A phenylalanine in a loop near the N terminus stands out in this site on a STAS domain-containing protein from Bacillaceae. The binder is a 117-residue nanobody, numbered sequentially rather than by an antibody scheme.

Target: MIYSFGEKEKERLILNPTIKINQFDGNQLFVIEGKLSYGRTQSIKEVLIEAIDHESPAYVFDLTELKAIDSTGMGLFVTFLKYIENEKQVHLIIQKGFIKELFHIAKLDQLFIISENIEDCKGESG

Starting binder: QVQLVESGGGLVQAGDSLRLSCAASGRTSSIKAMGWFRQAPGKERERVASISLSTGSTDYADSVKGRFTISRDNAKRTLYLQMNTLKPEDTAVYYCAAGVAANLEYWGQGTQVTVSS

Computed backbone of the complex, before any changes:
């Protein structure tokens, strides 16, 4: 398998979810691109769970580049909670729009801290 | 898990050279490719250069060919980007990235490069 970041093939593969792992303010950051829908969510579930940094004080999911999601995809985040300590917060960064409304309708704002800007996870940003 | 930390950015004049470094740690044996990306304010992130760890093959964006060179020191787990003849349009945050699987990439936090005219 040849990896070539930024190619046209990668843009067409954006229909399949990609997880980009980074750090933000000392917390593990997962940036998810593409579609989190039935048939696509299973392929990244194991990858996501194995990538958990259990030393992270909290977790941040940046969903601002997510193209589509359904109930199976939203269920992935509930599943994630089963693999971390109960006291750790999980932040979801979701811009205003249809996807944010889906999370609200599913009442996932009761389980996650949902914000529109990643800077809101710092607590003190200008 | 893989961690990437960039360094070497800064403020320089047009025509200057700068070398960026990316230190990789953790399960680095799982890395199959590495690359440098950049993003200027208000613009989409773009690939600058990449290298396959299996073949050593390199690739460059047209805008940097002949000026930038990607290289790797396997013993020190460090990726480099030598940037010569810098232009104001090279101003951006530069990111190191490592591909581990088709749908799994690790990214650094970025280092700012600013080129004044």
């Amino acid at each position: 398998m040849i990896y070539s970041f930024g190619e046209k093939e990668k843009e067409r593969l954006i229909l399949n979810p990609t997880i980009k792992i980074n750090q933000f303010d000392g917390n593990q950051l997962f940036v998810i691109e593409g579609k989190l829908s039935y048939g696509r969510t299973q392929s990244i579930k194991e990858v996501l769970i194995e990538a958990i940094d259990h030393e992270s004080p909290a977790y941040v999911f940046d969903l601002t580049e997510l193209k589509a999601i359904d109930s199976t995809g939203m269920g992935l985040f509930v599943t994630f909670l089963k693999y971390i300590e109960n006291e750790k917060q999980v932040h979801l960064i979701i811009q205003k729009g249809f996807i944010k409304e889906l999370f609200h309708i599913a009442k996932l704002d009761q389980l996650f801290i949902i914000s529109e800007n990643i800077e809101d996870c710092k607590g003190e940003s200008g | 898990q893989v961690q990437l930390v960039e360094s070497g950015g800064g403020l320089v004049q047009a025509g200057d050279s700068l070398r960026l470094s990316c230190a990789a740690s953790g399960r680095t044996s799982s890395i199959k490719a590495m690359g440098w990306f950049r993003q200027a304010p208000g613009k989409e992130r773009e690939r600058v250069a990449s290298i396959s760890l299996s073949t050593g093959s390199t690739d460059y964006a047209d805008s940097v060919k002949g000026r930038f060179t990607i290289s790797r020191d396997n013993a020190k787990r460090t990726l480099y980007l030598q940037m010569n003849t810098l232009k104001p349009e090279d101003t951006a945050v530069y990111y190191c990235a490592a591909g581990v699987a088709a749908n799994l990439e690790y990214w650094g936090q970025g280092t700012q490069v600013t080129v004044s005219s």

That phenylalanine, target F5, initially rests against binder framework residues F37 and R47. Binder N103 and E105 in CDR3, with framework W107, pair backbone to backbone with the target strand carrying I19 and I21. All structures and effects here come from computation, not experiment. Each step makes substitutions in the incumbent, the best binder so far.

## Step 1

The variant with R to K at position 27, S to E at 52, G to R at 99 and L to A at 104 is predicted to gain affinity and becomes the incumbent. K27 in CDR1 forms a new salt bridge with target E50, and R99 in CDR3 lies against target F5, which glycine only grazes. The smaller A104 keeps target V47 but gives up I19 and I21; E52 makes no lasting contact. The added contacts plausibly outweigh the losses, though no substitution is isolated.

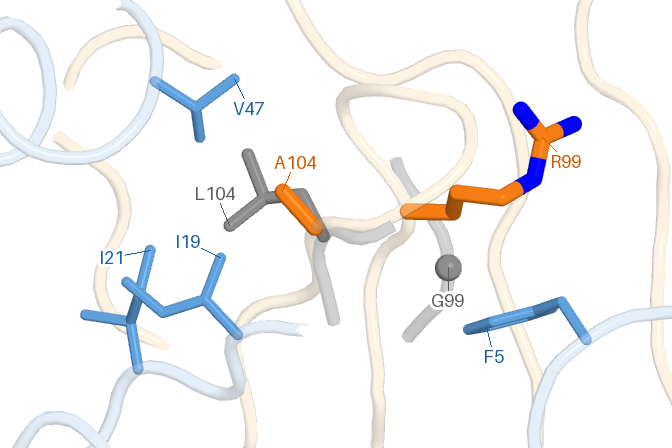
L to A at 104 and G to R at 99, with old side chains gray, new ones orange, and target F5, I19, I21 and V47 blue. Here and below, any dashes link polar atoms that lie close in one sampled model; some don't hold up in repeat predictions, and the text doesn't count them.

## Step 2

G to F at position 35 with R to V at 99 makes predicted binding far worse. No reliable complex emerges. Both positions border target F5, so the added ring may crowd it while valine lacks arginine's reach.

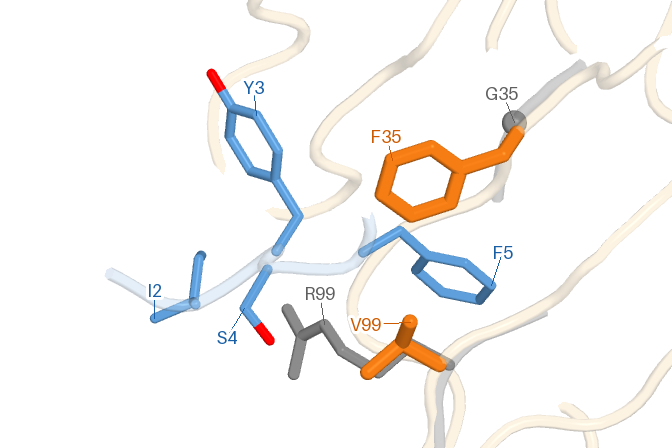
R to V at 99 and G to F at 35, with target Y3 and F5.

## Step 3

With A to D at position 33 and Y to E at 106, computed affinity falls sharply. In the incumbent, A33 touches target F5 and Y106 covers target I21. The variant cannot be placed confidently, perhaps because carboxylates suit these nonpolar partners poorly.

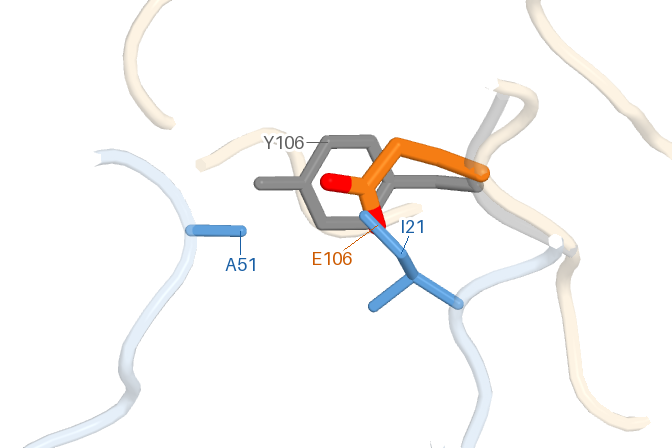
Y to E at 106, with target I21 and A51.

## Step 4

After S to I at position 30 and N to G at 103, modelled binding improves, and both carry forward. I30 makes no stable contact. G103 keeps the backbone bond to target I19 while shedding asparagine's contacts with target P17 and T18. Glycine may ease the strand pairing, but the contacts alone do not explain the gain.

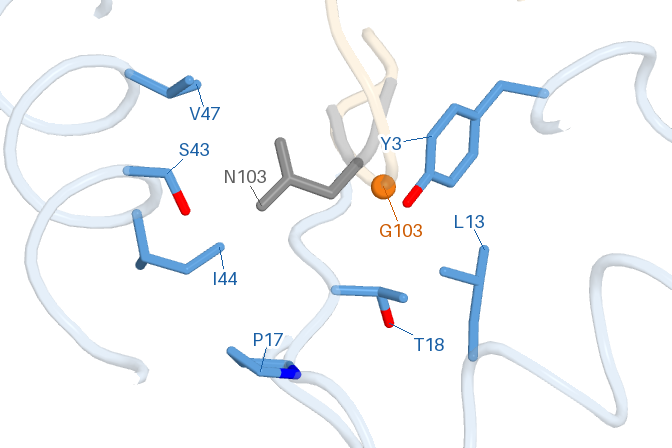
N to G at 103, with target L13, P17 and T18.

## Step 5

Per the model, E to Q at position 52 with Y to D at 106 probably impairs recognition severely. No dependable pose results. E52 has no regular partner to lose, whereas Y106 lies on target I21 and A51, a surface that short, charged aspartate is unlikely to cover.

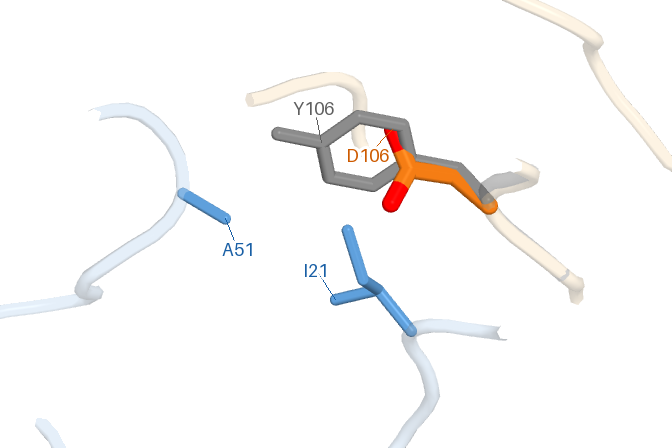
Y to D at 106, overlaid on the incumbent's pose, with target I21 and A51.

## Step 6

For A to K at position 33 with G to R at 35, the predicted verdict is an impaired binder. Both small CDR1 residues brush target F5; their long, charged replacements find no partner. The binder shifts, and its F37, R99 and E105 all lose target F5, suggesting that the ring needs this space.

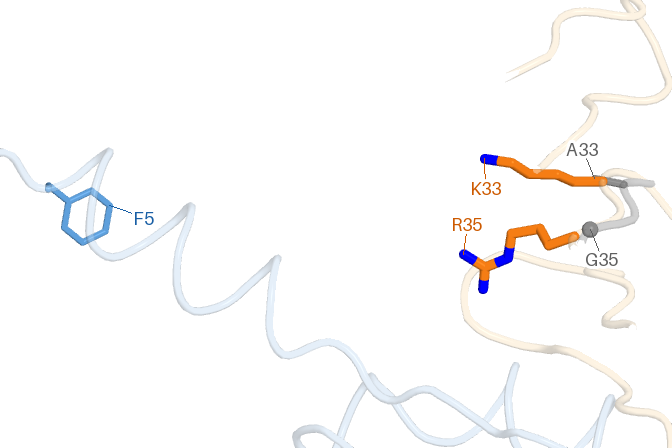
A to K at 33 and G to R at 35, with target F5.

## Step 7

The variant with R to K at position 99, G to Q at 103, A to I at 104 and E to K at 105 is expected to lose much affinity. The original residues engage target F5, I19, I21 and V47. Without a trustworthy pose, added bulk and charge reversal remain inseparable suspects.

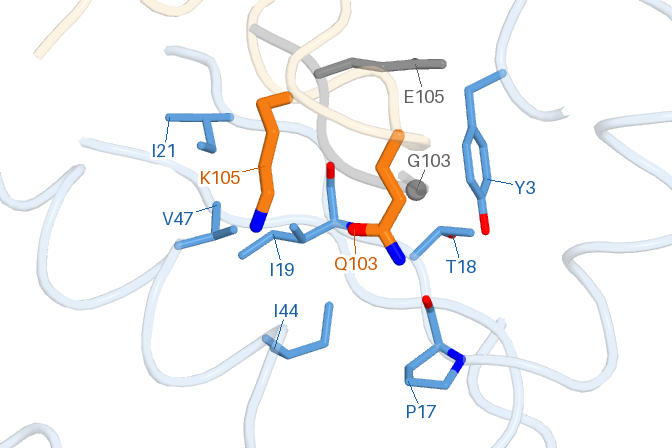
E to K at 105 and G to Q at 103, overlaid on the incumbent's pose, with target T18, I19 and I21.

## Step 8

A to G at position 97 with A to L at 101 makes modelled binding much weaker, leaving the placement uncertain. Glycine removes a methyl group beside target F5, and leucine may not fit where alanine skims target V47.

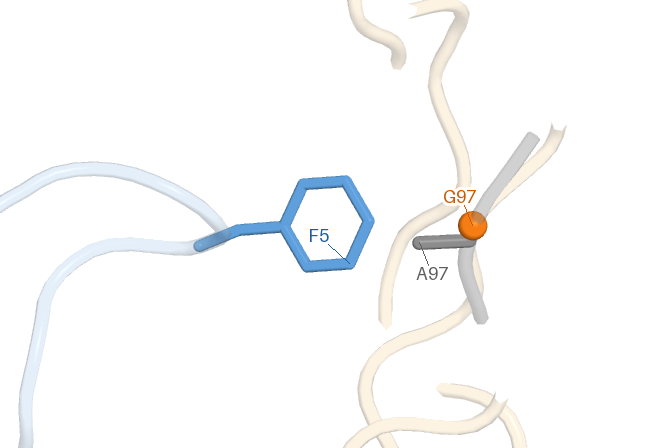
A to G at 97, with target F5.

## Step 9

As a result of L to I at position 53 and A to P at 102, predicted affinity increases, giving a new incumbent. Neither position contacts the target consistently, before or after. Binder Q1 gains a hydrogen bond to target E50, while G108 loses one to target N22. Proline may stiffen CDR3 usefully, though the contacts leave the cause open.

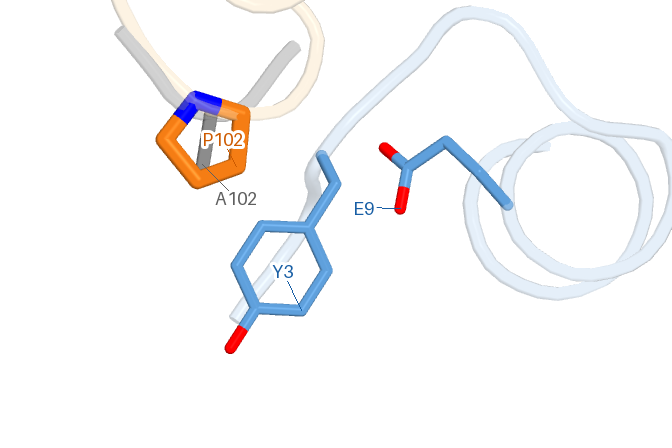
A to P at 102, with target Y3 and E9.

## Step 10

After M to L at position 34, G to L at 35, S to N at 50 and G to R at 103, computed binding deteriorates greatly. R103 adds contacts with target N16, P17 and T18, but the binder moves, and its positions 34, 35, 37, 47 and 50 all leave target F5. The new contacts apparently cannot replace that enclosure.

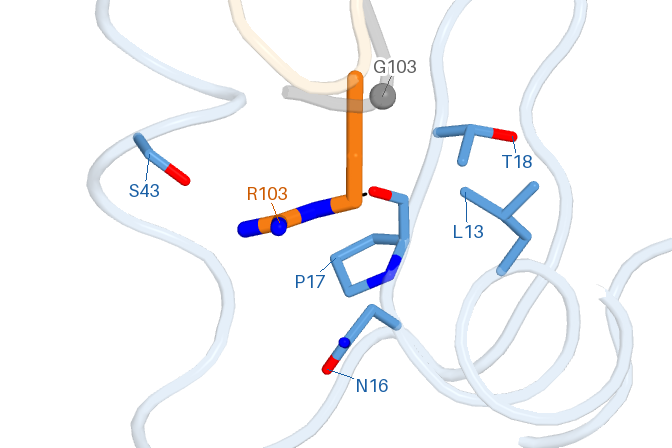
G to R at 103, with target N16, P17 and T18.

## Step 11

Per the model, S to K at position 50, A to L at 101, P to V at 102 and G to V at 103 probably damage recognition badly. No convincing complex forms. Lysine puts charge where serine meets target F5, and branched valine may strain the backbone pairing with target I19.

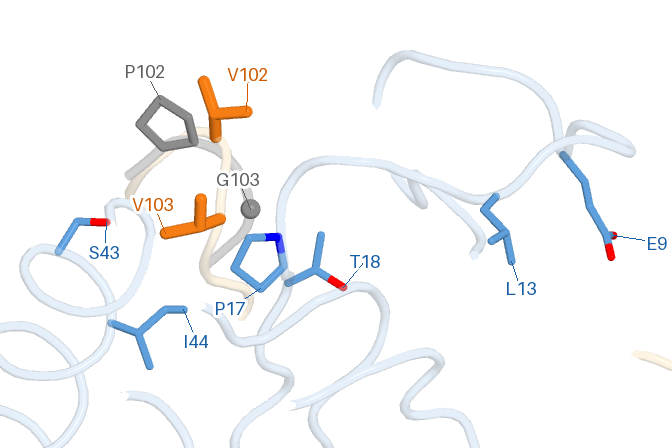
G to V at 103 and P to V at 102, with target L13, P17 and T18.

## Step 12

For R to Y at position 99 with G to A at 103, the computed verdict is a greatly impaired binder, with no settled pose. In this incumbent, R99 lies against target I2 and F5 and forms a salt bridge with target E9. Tyrosine cannot supply that charge, and alanine may crowd the pairing at target I19.

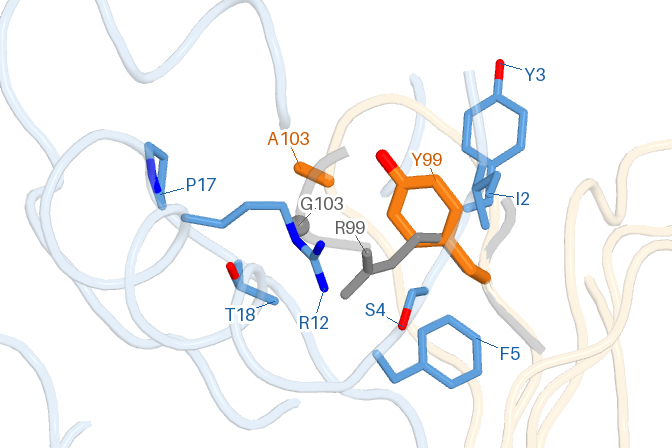
R to Y at 99 and G to A at 103, with target I2, F5 and T18.

## Step 13

The variant with S to A at position 50 and A to P at 97 is predicted to keep about the same affinity, so the incumbent stays. Position 50 still meets target F5 and 97 still grazes it, suggesting that the serine hydroxyl is dispensable.

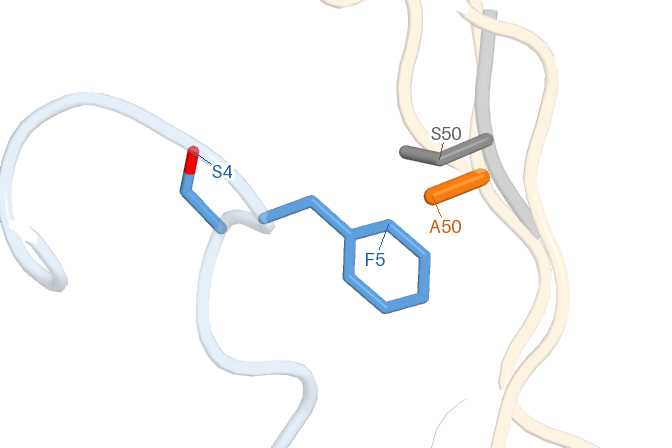
S to A at 50, with target S4 and F5.

## Step 14

A to P at position 97 with G to S at 103 makes predicted binding worse. S103 retains the bond to target I19, and packing on target Y3 and F5 grows, but Q1 and K27 lose their bonds to target E50, and Y106 leaves target A51. Since step 13 tolerates P97, serine is the likelier cause.

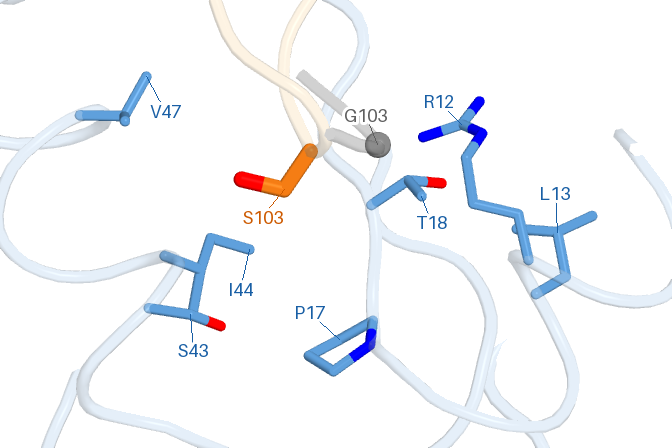
G to S at 103, with target L13, P17 and T18.

## Step 15

With A to G at position 33, R to E at 99, P to S at 102 and A to S at 104, expected affinity drops steeply. The pose is unresolved. Glutamate may repel target E9, arginine's former partner, and serine is a poorer match than alanine for nonpolar target V47.

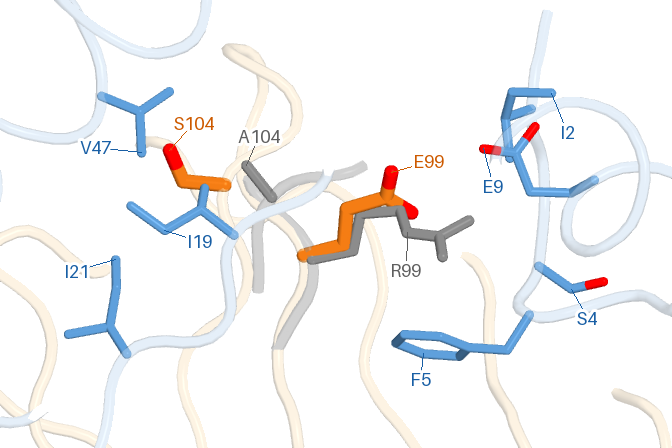
R to E at 99 and A to S at 104, overlaid on the incumbent's pose, with target F5, E9 and V47.

## Step 16

After E to D at position 52 and R to L at 99, modelled binding deteriorates and the pose shifts. The shorter D52 loses the incumbent's contact with target Y3. L99 keeps target F5 but loses I2 and E9, suggesting that hydrophobic packing does only part of arginine's job.

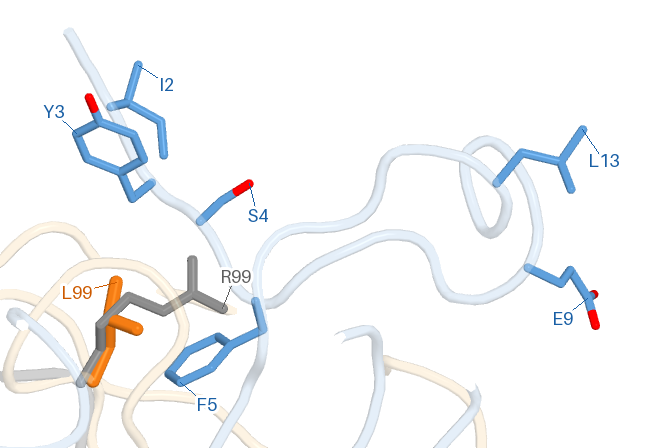
R to L at 99, with target I2, F5 and E9.

## Step 17

Per the model, K to R at position 27 with E to V at 52 probably leaves recognition intact; the incumbent stays. Arginine preserves the salt bridge to target E50, and position 52 trades target Y3 for M1, so its charge seems unnecessary.

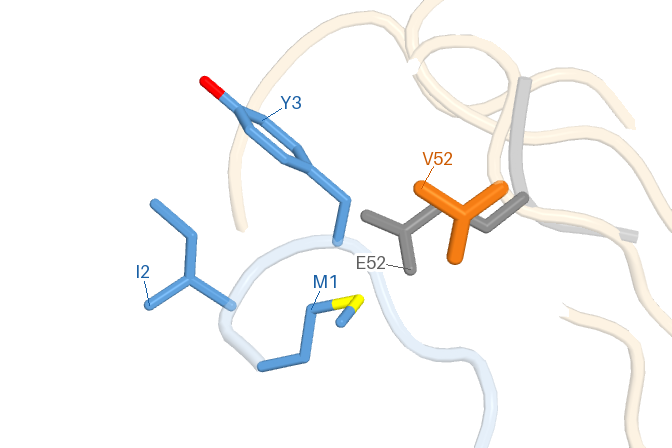
E to V at 52, with target M1, I2 and Y3.

## Step 18

For A to M at position 104 with Y to S at 106, the predicted verdict is a severely impaired binder, lacking a credible pose. Methionine may crowd target V47, although the starting design accommodates leucine there. Serine removes the ring covering target I21 and A51.

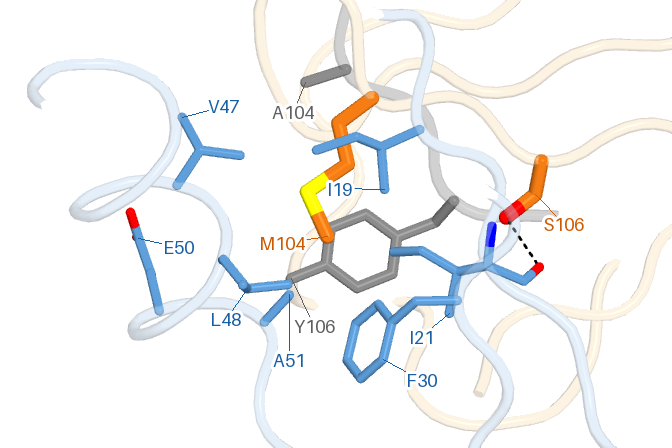
A to M at 104 and Y to S at 106, with target I21, V47 and A51.

## What the target wants

The best design comes from step 9: QVQLVESGGGLVQAGDSLRLSCAASGKTSIIKAMGWFRQAPGKERERVASIEISTGSTDYADSVKGRFTISRDNAKRTLYLQMNTLKPEDTAVYYCAARVAPGAEYWGQGTQVTVSS

It carries K27, I30, E52, I53, R99, P102, G103 and A104, and is predicted to bind far better than the start.

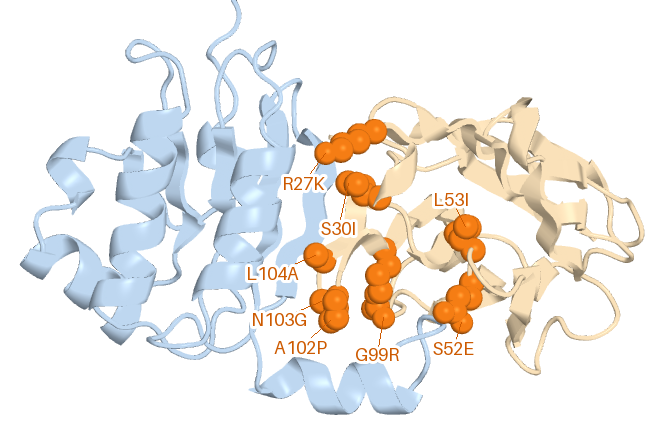
The final complex, with the target pale blue, the binder pale orange and substituted side chains as orange spheres.

The predictions favor backbone pairing of binder positions 103, 105 and 107 with target I19 and I21, preferably with glycine at 103. They favor enclosing target F5 with binder F37, R47, R99 and E105, leaving small residues at 33, 35 and 50. Arginine at 99 offers both packing and a charge for target E9, while lysine or arginine at 27 can pair with target E50. Binder A104 and Y106 cover the nonpolar patch of target V47, I21 and A51.

Because the substitutions come in groups, individual preferences are inferences. The predictions argue against bulk at 35 or 103, charge at 33 or 50, replacing R99, and small polar or acidic residues at 106.